Designing a Minibinder for a PadR Family Regulator

The target is a PadR family transcriptional regulator from Myxococcota.

Target sequence: MQDDLHKEASAWRSQLRKGTLELAVLLLLRRGRRYGLEIVDVLNEAGLGISEGSIYPLLSRLKAEKKVTTEWVQAEAGHAHKYYELTDHGRQTCSLLLEAWRDYVAAFDRLAGKKG

Starting minibinder sequence: DAEELYTQEELERLIARRLGISEREARKYVRIYRRGMVEFGMIEEDEEDPQYTEDDAEDLYDFAYYRYIERRRR

Computed backbone of the complex, before any changes:
């Protein structure tokens, strides 16, 4: 039935999103430092459907792996925001992951019958 | 300089105190955060005693305060 196929496609998209979220975050941070909620909002505006529950633990892991650093910056009103910024290691990681992603896309295009 | 680690219940109490909310409400936010940790393989889904860092507590405070608590105070 068509409903079963749509559910299967939705599940596949969810798995793909989970496998690529780190690259999405690194690409965004390559453009400038951002705080966690800002990252969520920008990625969701891009159509990735990302929750706060996904982004903050990922950011914590990236910090533990020394791919980002953090700085508390005082907001004009309210509490400070924790900003995330790429380290040199994070920038190198971003470049390598983007290259790997492009290779995977090219390989899948060849399998689908596109010219390599 | 030893990293302070919290159990789930300790994190819930800490967040409730820092945000001025009930432990039941803090548990909601901790559950959201824990779900993400499972999603990214930082803990196992059936892990009985996950441990959280002060960085986890800070991140949880930031998202809960600015997304949920501050909005209600306006």
């Amino acid at each position: 039935m068509q409903d079963d196929l749509h559910k299967e496609a939705s599940a596949w998209r969810s798995q793909l999103r989970k496998g690529t979220l780190e690259l999405a975050v690194l690409l965004l941070l390559r453009r400038g430092r951002r705080y966690g909620l800002e990252i969520v909002d920008v990625l969701n505006e891009a159509g990735l459907g990302i929750s706060e529950g996904s982004i903050y633990p990922l950011l914590s892991r990236l910090k533990a792996e020394k791919k980002v650093t953090t700085e508390w910056v005082q907001a004009e009103a309210g509490h400070a925001h924790k900003y995330y910024e790429l380290t040199d290691h994070g920038r190198q990681t971003c470049s390598l992951l983007l290259e790997a992603w492009r290779d995977y896309v090219a390989a899948f295009d060849r399998l689908a019958g596109k010219k390599g | 300089d030893a990293e302070e680690l919290y159990t789930q219940e300790e994190l819930e109490r800490l967040i409730a105190r820092r945000l001025g909310i009930s432990e039941r409400e803090a548990r909601k936010y901790v559950r959201i955060y824990r779900r993400g940790m499972v999603e990214f393989g930082m803990i196992e889904e059936d892990e009985e005693d996950p441990q959280y860092t002060e960085d986890d507590a800070e991140d949880l405070y930031d998202f809960a305060y600015y997304r949920y608590i501050e909005r209600r105070r306006r």

All structures and binding effects described here are inferred by computation, and none has been measured.

The first round mutates the binder's methionine 42 to tyrosine. With this mutation in place, the binder is predicted to bind about as well as the template, meaning the best design so far. Met42 lies in a loop against the target's Pro57 and Arg61. The tyrosine keeps both partners and reaches the target's Leu58, but the binder's Phe40 loses that same leucine. The exchange may simply balance out, and the template is unchanged.

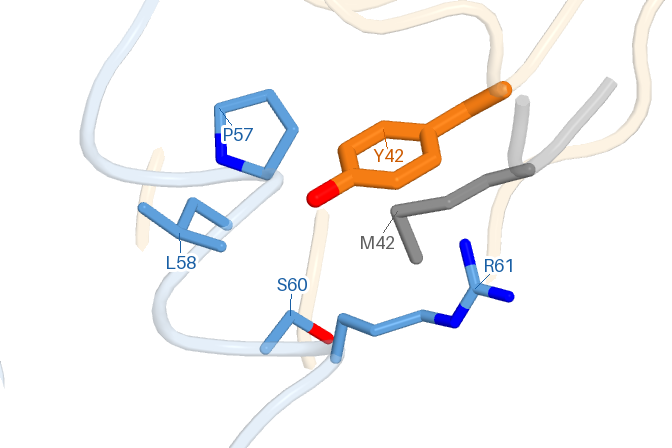
Methionine 42 to tyrosine near the target's Pro57, Leu58 and Arg61, with the old side chain gray, the new one orange and target residues blue. In every panel, a dashed line is a polar contact in that particular model; the discussion ignores those that don't recur across predictions.

Consider next glutamate 70 to isoleucine, in the binder's third helix. Predicted affinity is neither raised nor lowered to any clear degree. Neither side chain makes lasting contact with the target, so the added hydrophobic surface presumably has nothing to cover. Glu70 stays.

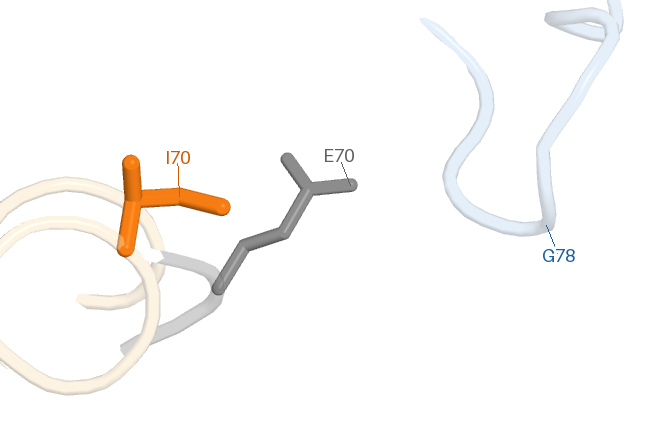
Glutamate 70 to isoleucine, shown with the target's Gly78.

With tyrosine 66 mutated to glutamate, the modelled binder holds the target much as before. Tyr66, in the third helix, lies against the target's His79 and His81 and hydrogen bonds to the His79 backbone. Glutamate instead touches the target's Leu37 and His81, forming a hydrogen bond with the latter, while the binder's Asp62 loses its hydrogen bond to the target's Tyr56. Gains and losses appear to cancel, and the mutation is not adopted in this round.

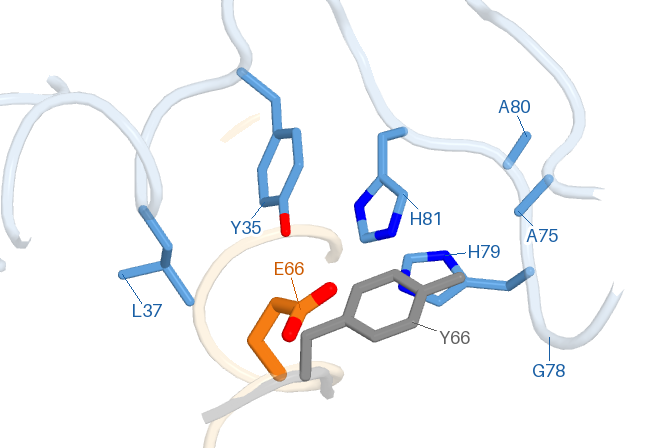
Tyrosine 66 to glutamate, shown with the target's Leu37, His79 and His81.

Mutating phenylalanine 63 to lysine gives a binder that is expected to bind worse. Phe63 projects from the third helix onto the target's Glu52 and Tyr56. Lysine might in principle pair with that glutamate, but no reliable bound arrangement emerges, so its contacts cannot be described. A charged side chain is probably a poor cover for the tyrosine ring. The template keeps Phe63.

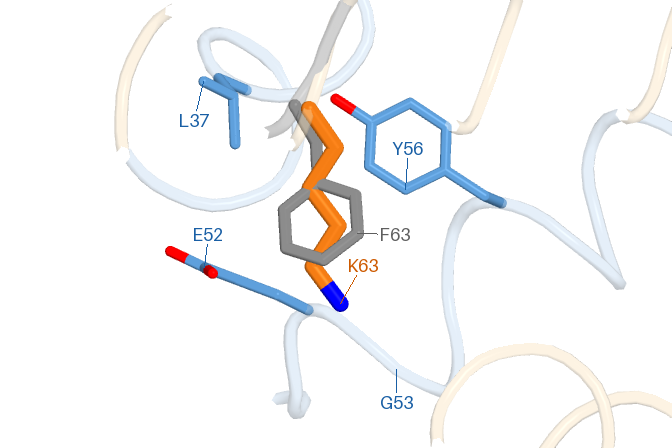
Phenylalanine 63 to lysine, shown with the target's Glu52 and Tyr56.

Now take aspartate 59 to methionine, also in the third helix. Relative to the template, predicted affinity is raised. Asp59 touches the target's Tyr56, forms a salt bridge with its Lys82 and hydrogen bonds to its Tyr84. Methionine gives up both polar bonds and settles among the target's Tyr56, Leu59, Ser60, Lys63 and Tyr84, and the binder's Tyr66 gains a hydrogen bond to the target's His81. Burying a charge costs it favorable interactions with water, so a flexible nonpolar chain may suit this site better than even a paired carboxylate. Met59 enters the template.

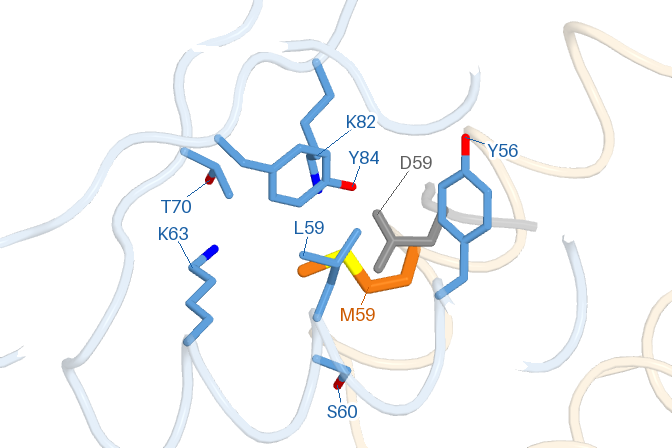
Aspartate 59 to methionine among the target's Tyr56, Leu59, Ser60, Lys63, Lys82 and Tyr84.

The next round combines phenylalanine 40 to asparagine, aspartate 62 to methionine and phenylalanine 63 to asparagine. This binder is computed to bind less avidly. In the second helix, position 40 trades packing on the target's Leu21 and Ser54 for a hydrogen bond to the Ser54 backbone and contact with Leu58. Position 62 leaves the target's Tyr56 for its Trp72, while Asn63 stays on Tyr56 and hydrogen bonds to the target's Glu52. The new hydrogen bonds may not repay the loss of nonpolar surface, but no single mutation can be blamed. All three are discarded.

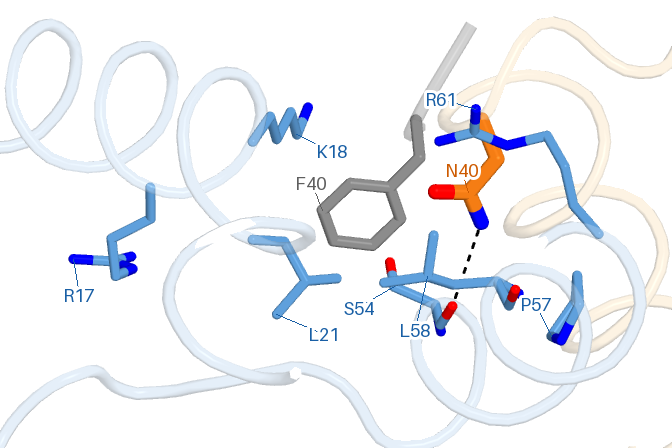
Phenylalanine 40 to asparagine, shown with the target's Leu21, Ser54 and Leu58.

With aspartate 62 alone changed to asparagine, the binder is predicted to bind worse. Asp62, in the third helix, rests against the target's Tyr56 and hydrogen bonds to it, whereas asparagine touches the target's Trp72 instead. The two side chains are nearly the same size, which suggests that the carboxylate matters, perhaps as a stronger hydrogen bond acceptor in this setting. Asp62 is retained.

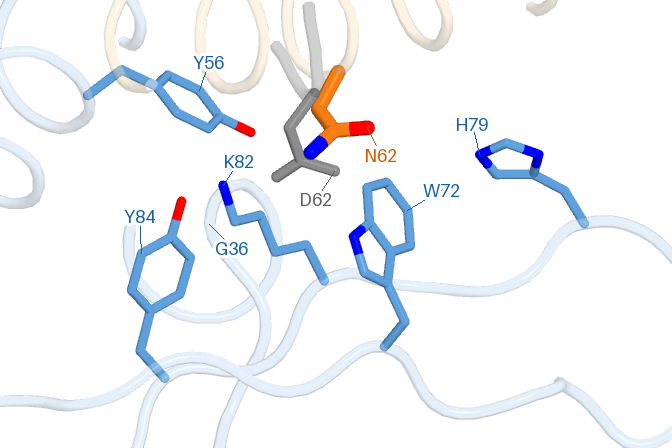
Aspartate 62 to asparagine, shown with the target's Tyr56 and Trp72.

Consider together methionine 42 to glutamine, aspartate 62 to glutamate and tyrosine 65 to lysine. Predicted affinity is lowered. Gln42 only grazes the target's Pro57, Ser60 and Arg61. Glu62 touches the target's Tyr56 and Trp72 but lacks the former hydrogen bond. In the third helix, Lys65 finds no stable partner to replace the target's His79, and the binder's Tyr66 comes away from the target's His81. The damage could arise at any of these sites, and the template stands.

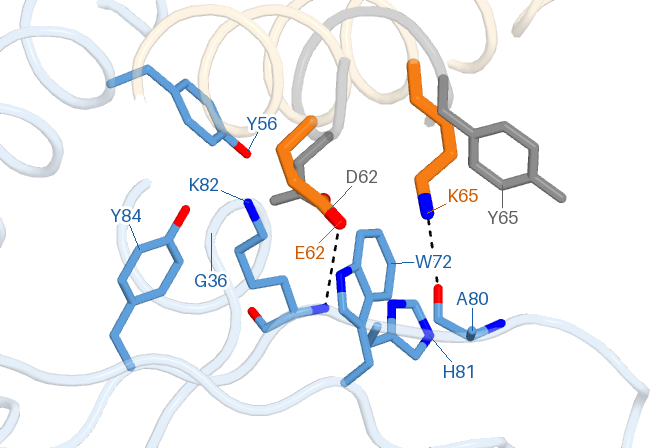
Aspartate 62 to glutamate and tyrosine 65 to lysine, shown with the target's Tyr56, Trp72 and His81.

With isoleucine 32 mutated to asparagine, the modelled binder grips the target less avidly. Both residues merely brush the target's Gly53, so direct contacts do not explain the result. Elsewhere, the binder's Tyr65 reaches the target's Gly78 and Asp62 stops packing against the target's Tyr56. Asparagine favors helices poorly and may unsettle the second helix, where it sits. Ile32 remains.

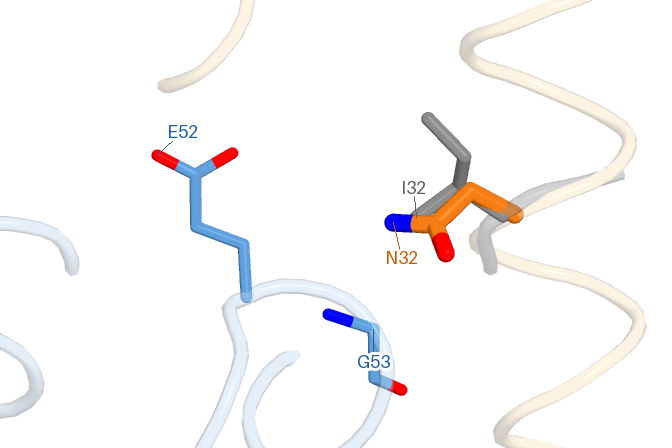
Isoleucine 32 to asparagine, shown with the target's Glu52 and Gly53.

Changing aspartate 55 to proline yields a binder that is expected to bind worse. Asp55, early in the third helix, forms a salt bridge with the target's Lys63, while proline makes only glancing contact with the target's Ser60. The binder's Glu39 also loses the target's Lys18, and Asp62 loses the target's Tyr56. Proline removes a charge and constrains the backbone, and either could contribute. It is not kept.

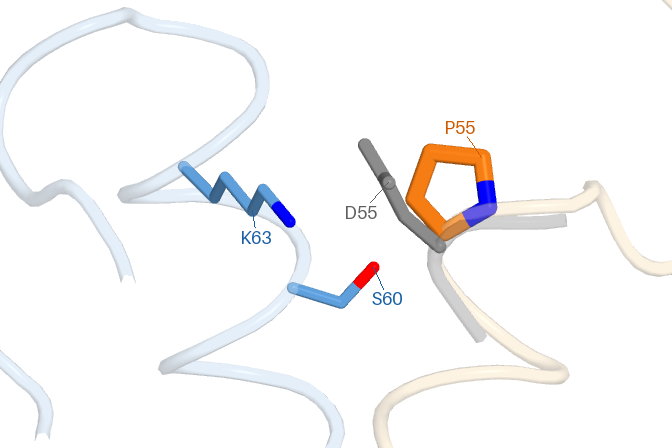
Aspartate 55 to proline, shown with the target's Ser60 and Lys63.

Take tyrosine 33 to valine, in the second helix. Against the template, computed affinity falls. Tyr33 lies across the target's Tyr56 and Pro57, rings that make good partners for an aromatic side chain. The valine variant has no dependable modelled placement, so the cause is uncertain, though a short branched residue probably cannot span the same surface. Tyr33 stays.

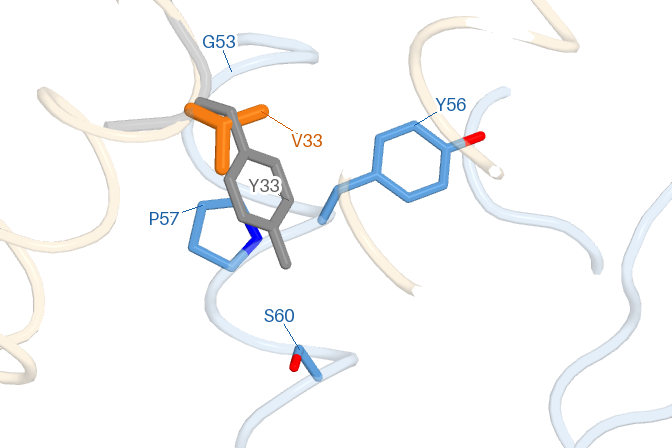
Tyrosine 33 to valine, shown with the target's Tyr56 and Pro57.

With methionine 59 mutated to leucine, the binder is predicted to bind less avidly. Leucine preserves contact with the target's Tyr56, Ser60 and Tyr84 but no longer reaches its Leu59 or Lys63. Hydrophobicity alone thus seems insufficient, and the longer, unbranched methionine probably fits the site more fully. Met59 is retained.

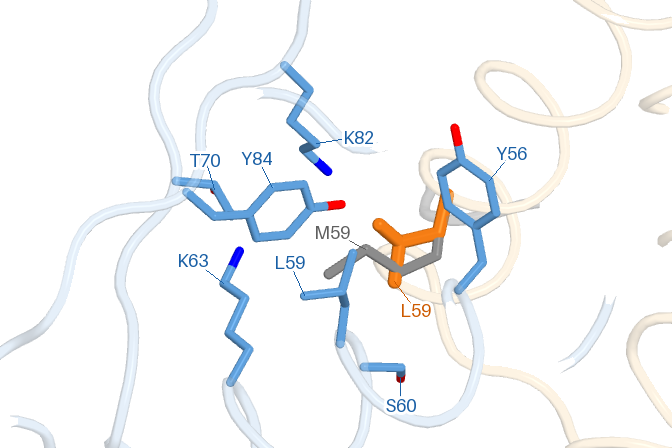
Methionine 59 to leucine among the target's Tyr56, Leu59, Ser60, Lys63 and Tyr84.

The following round returns to tyrosine 66 to glutamate. With it in place, the binder is expected to bind better. Like the tyrosine, Glu66 touches and hydrogen bonds to the target's His81, and it adds packing against the target's Tyr35 and Leu37. The binder's Asp62 moves its hydrogen bond from the target's Tyr56 to Tyr84 and touches Lys82, and the binder's Asp56 gains a backbone hydrogen bond with the target's Ser60. Glu39 of the binder loses the target's Lys18, and Glu58 its salt bridge to the target's Lys82.

This mutation made little difference earlier, and the two templates differ only at position 59. One possible reading is that removing Asp59 frees the target's Tyr84 to bond with Asp62. A mutation's value can depend on its neighbors, and Glu66 now joins the template.

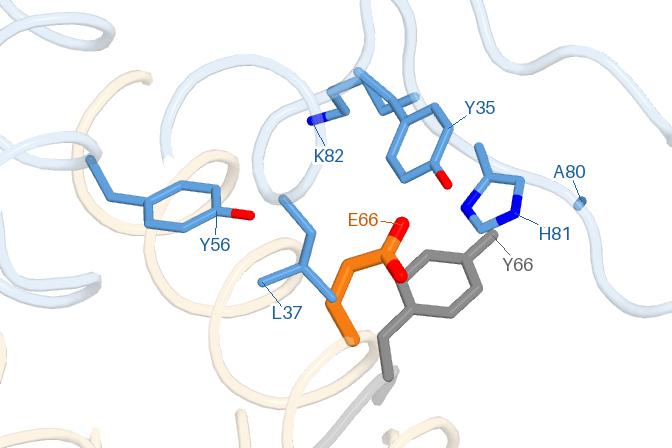
Tyrosine 66 to glutamate, shown with the target's Tyr35, Leu37 and His81.

Consider methionine 37 to leucine, in the second helix. Predicted affinity is lowered. Both side chains rest on the target's Pro57, so the local contacts offer no explanation. Farther away, the binder's Asp55 loses its salt bridge to the target's Lys63, and Asp56 its hydrogen bonds to the target's Ser60. The branched leucine may shift how the binder sits. Met37 stays.

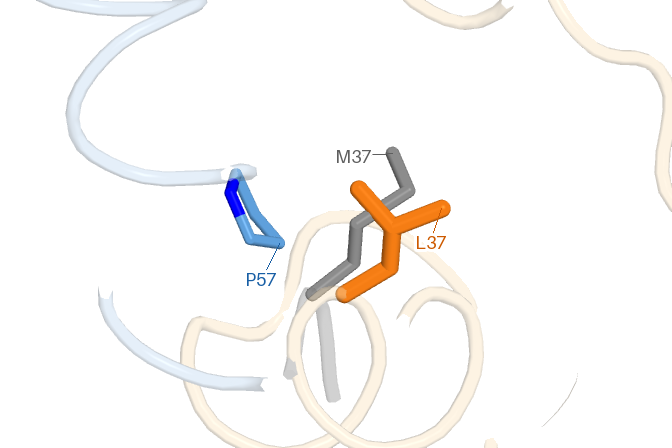
Methionine 37 to leucine beside the target's Pro57.

With aspartate 62 mutated to glutamate, the modelled binder holds the target less avidly. Glutamate keeps the contacts with the target's Tyr56, Lys82 and Tyr84, adds its Trp72 and forms a salt bridge with Lys82. The binder's Tyr65 also gains the target's His79, although Asp56 loses its backbone hydrogen bond with the target's Ser60. These mostly richer contacts do not account for the outcome; the longer chain may cost more to hold in place. Asp62 is kept.

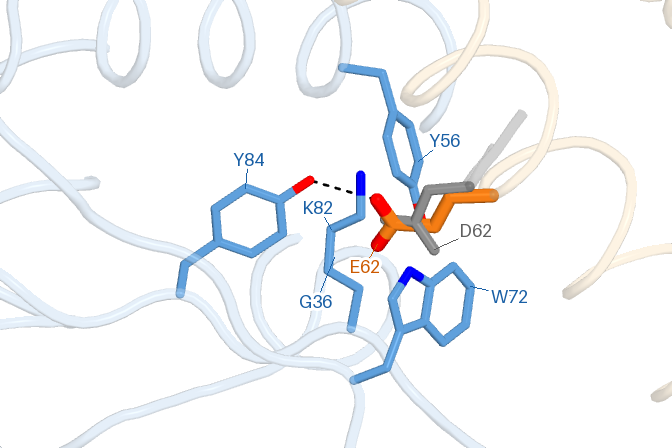
Aspartate 62 to glutamate among the target's Tyr56, Trp72, Lys82 and Tyr84.

The next round makes three mutations: phenylalanine 40 to methionine, methionine 42 to tyrosine and phenylalanine 63 to leucine. With these in place, the binder is predicted to bind far better. Position 40 keeps the target's Leu21 and exchanges Leu58 for Lys18 and Ser54. Tyr42 covers the target's Pro57 and Arg61, as methionine did. Leu63 releases the target's Glu52 but stays on its Tyr56, which the binder's Met59 now also packs against.

Each position keeps a sizable nonpolar surface while changing shape, so a closer joint fit is a reasonable inference. Tyr42 alone was neutral on an earlier template, and the gain cannot be assigned to any one mutation. All three are carried forward.

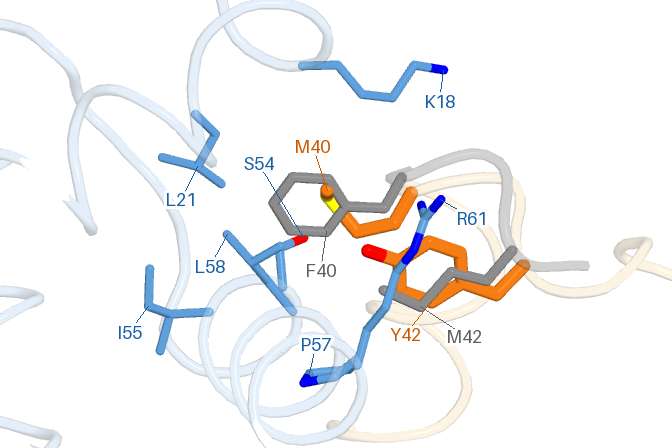
Phenylalanine 40 to methionine and methionine 42 to tyrosine, shown with the target's Lys18, Leu21, Ser54, Pro57 and Arg61.

Now consider tyrosine 42 to glutamine, leucine 63 to phenylalanine and glutamate 70 to tryptophan. Predicted affinity drops sharply. Gln42 touches the target's Pro57 and hydrogen bonds to its backbone but abandons Arg61. Phe63 regains the target's Glu52, while Trp70 and the binder's Glu66 both reach the target's His79. Meanwhile the binder's Glu39 loses a hydrogen bond to the target's Ser51, and Tyr65 comes away from the target's Ala80. Uncovering Arg61 may contribute, but the effects cannot be separated, and the template is unchanged.

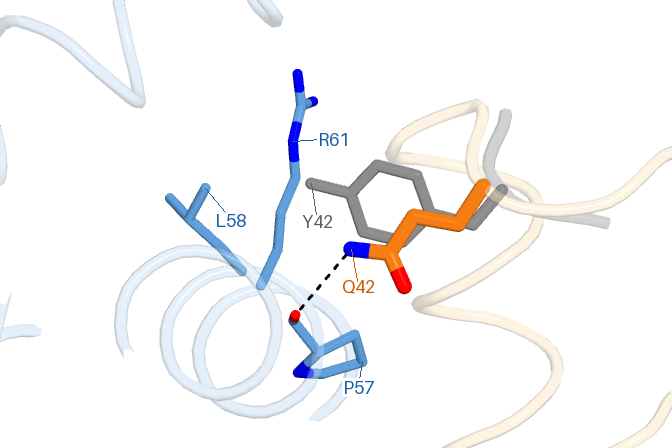
Tyrosine 42 to glutamine, shown with the target's Pro57, Leu58 and Arg61.

With tyrosine 33 to methionine, glutamate 58 to alanine and glutamate 70 to isoleucine, the binder is expected to bind much less avidly. Met33 keeps the target's Pro57 but misses Tyr56. Ala58, in the third helix, cannot form the glutamate's salt bridges to the target's Lys63 and Lys82, and Ile70 makes no lasting contact. The binder's Asp62 gains a salt bridge to Lys82, but its Glu39, Asp55 and Asp56 lose bonds to the target's Ser51, Lys63 and Ser60, respectively. Since Ile70 was neutral earlier, the other two mutations are likelier causes, though neither is isolated. None is adopted.

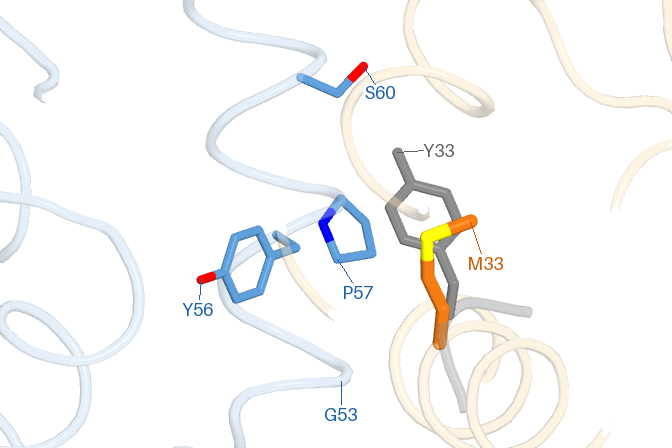
Tyrosine 33 to methionine, shown with the target's Tyr56 and Pro57.

The best design overall therefore carries Met40, Tyr42, Met59, Leu63 and Glu66. It is predicted to bind far better than the starting design, and its interface is modelled with confidence.

Final sequence: DAEELYTQEELERLIARRLGISEREARKYVRIYRRGMVEMGYIEEDEEDPQYTEDDAEMLYDLAYERYIERRRR

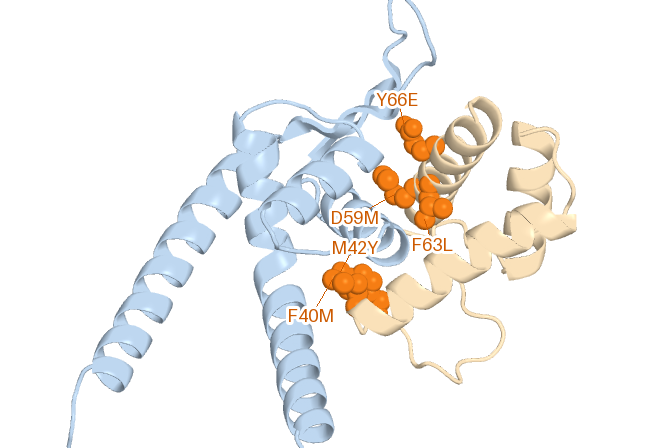
The whole final complex, with the target pale blue, the binder pale orange and side chains that differ from the start as orange spheres.

The predictions favor a binder that covers the target's Tyr56 and Pro57 with well-fitted, largely nonpolar side chains: an aromatic ring at position 33, methionine at 37 and 59, and leucine at 63. Leu63 is supported as part of a set with Met40, on the target's Lys18 and Leu21, and Tyr42, on its Pro57 and Arg61. Around this core they favor acidic residues, with the binder's Asp55 and Glu58 facing the target's Lys63 and Lys82, the short Asp62 bonding to its Tyr84, and Glu66 to its His81 once Met59 is present. The final model also pairs the binder's Glu39 with the target's Ser51 and Ser54, Asp56 with Ser60, and Arg67 with Glu52.

The predictions disfavor valine at 33, leucine at 37 or 59, lysine at 63, proline at 55, asparagine at 32, and asparagine or glutamate at 62. Small polar residues at 40 and 63 and glutamine at 42 also fare poorly, though only tested in combinations, and added hydrophobic bulk at 70 shows no benefit. Throughout, side chain shape and context appear to matter more than simply adding contacts.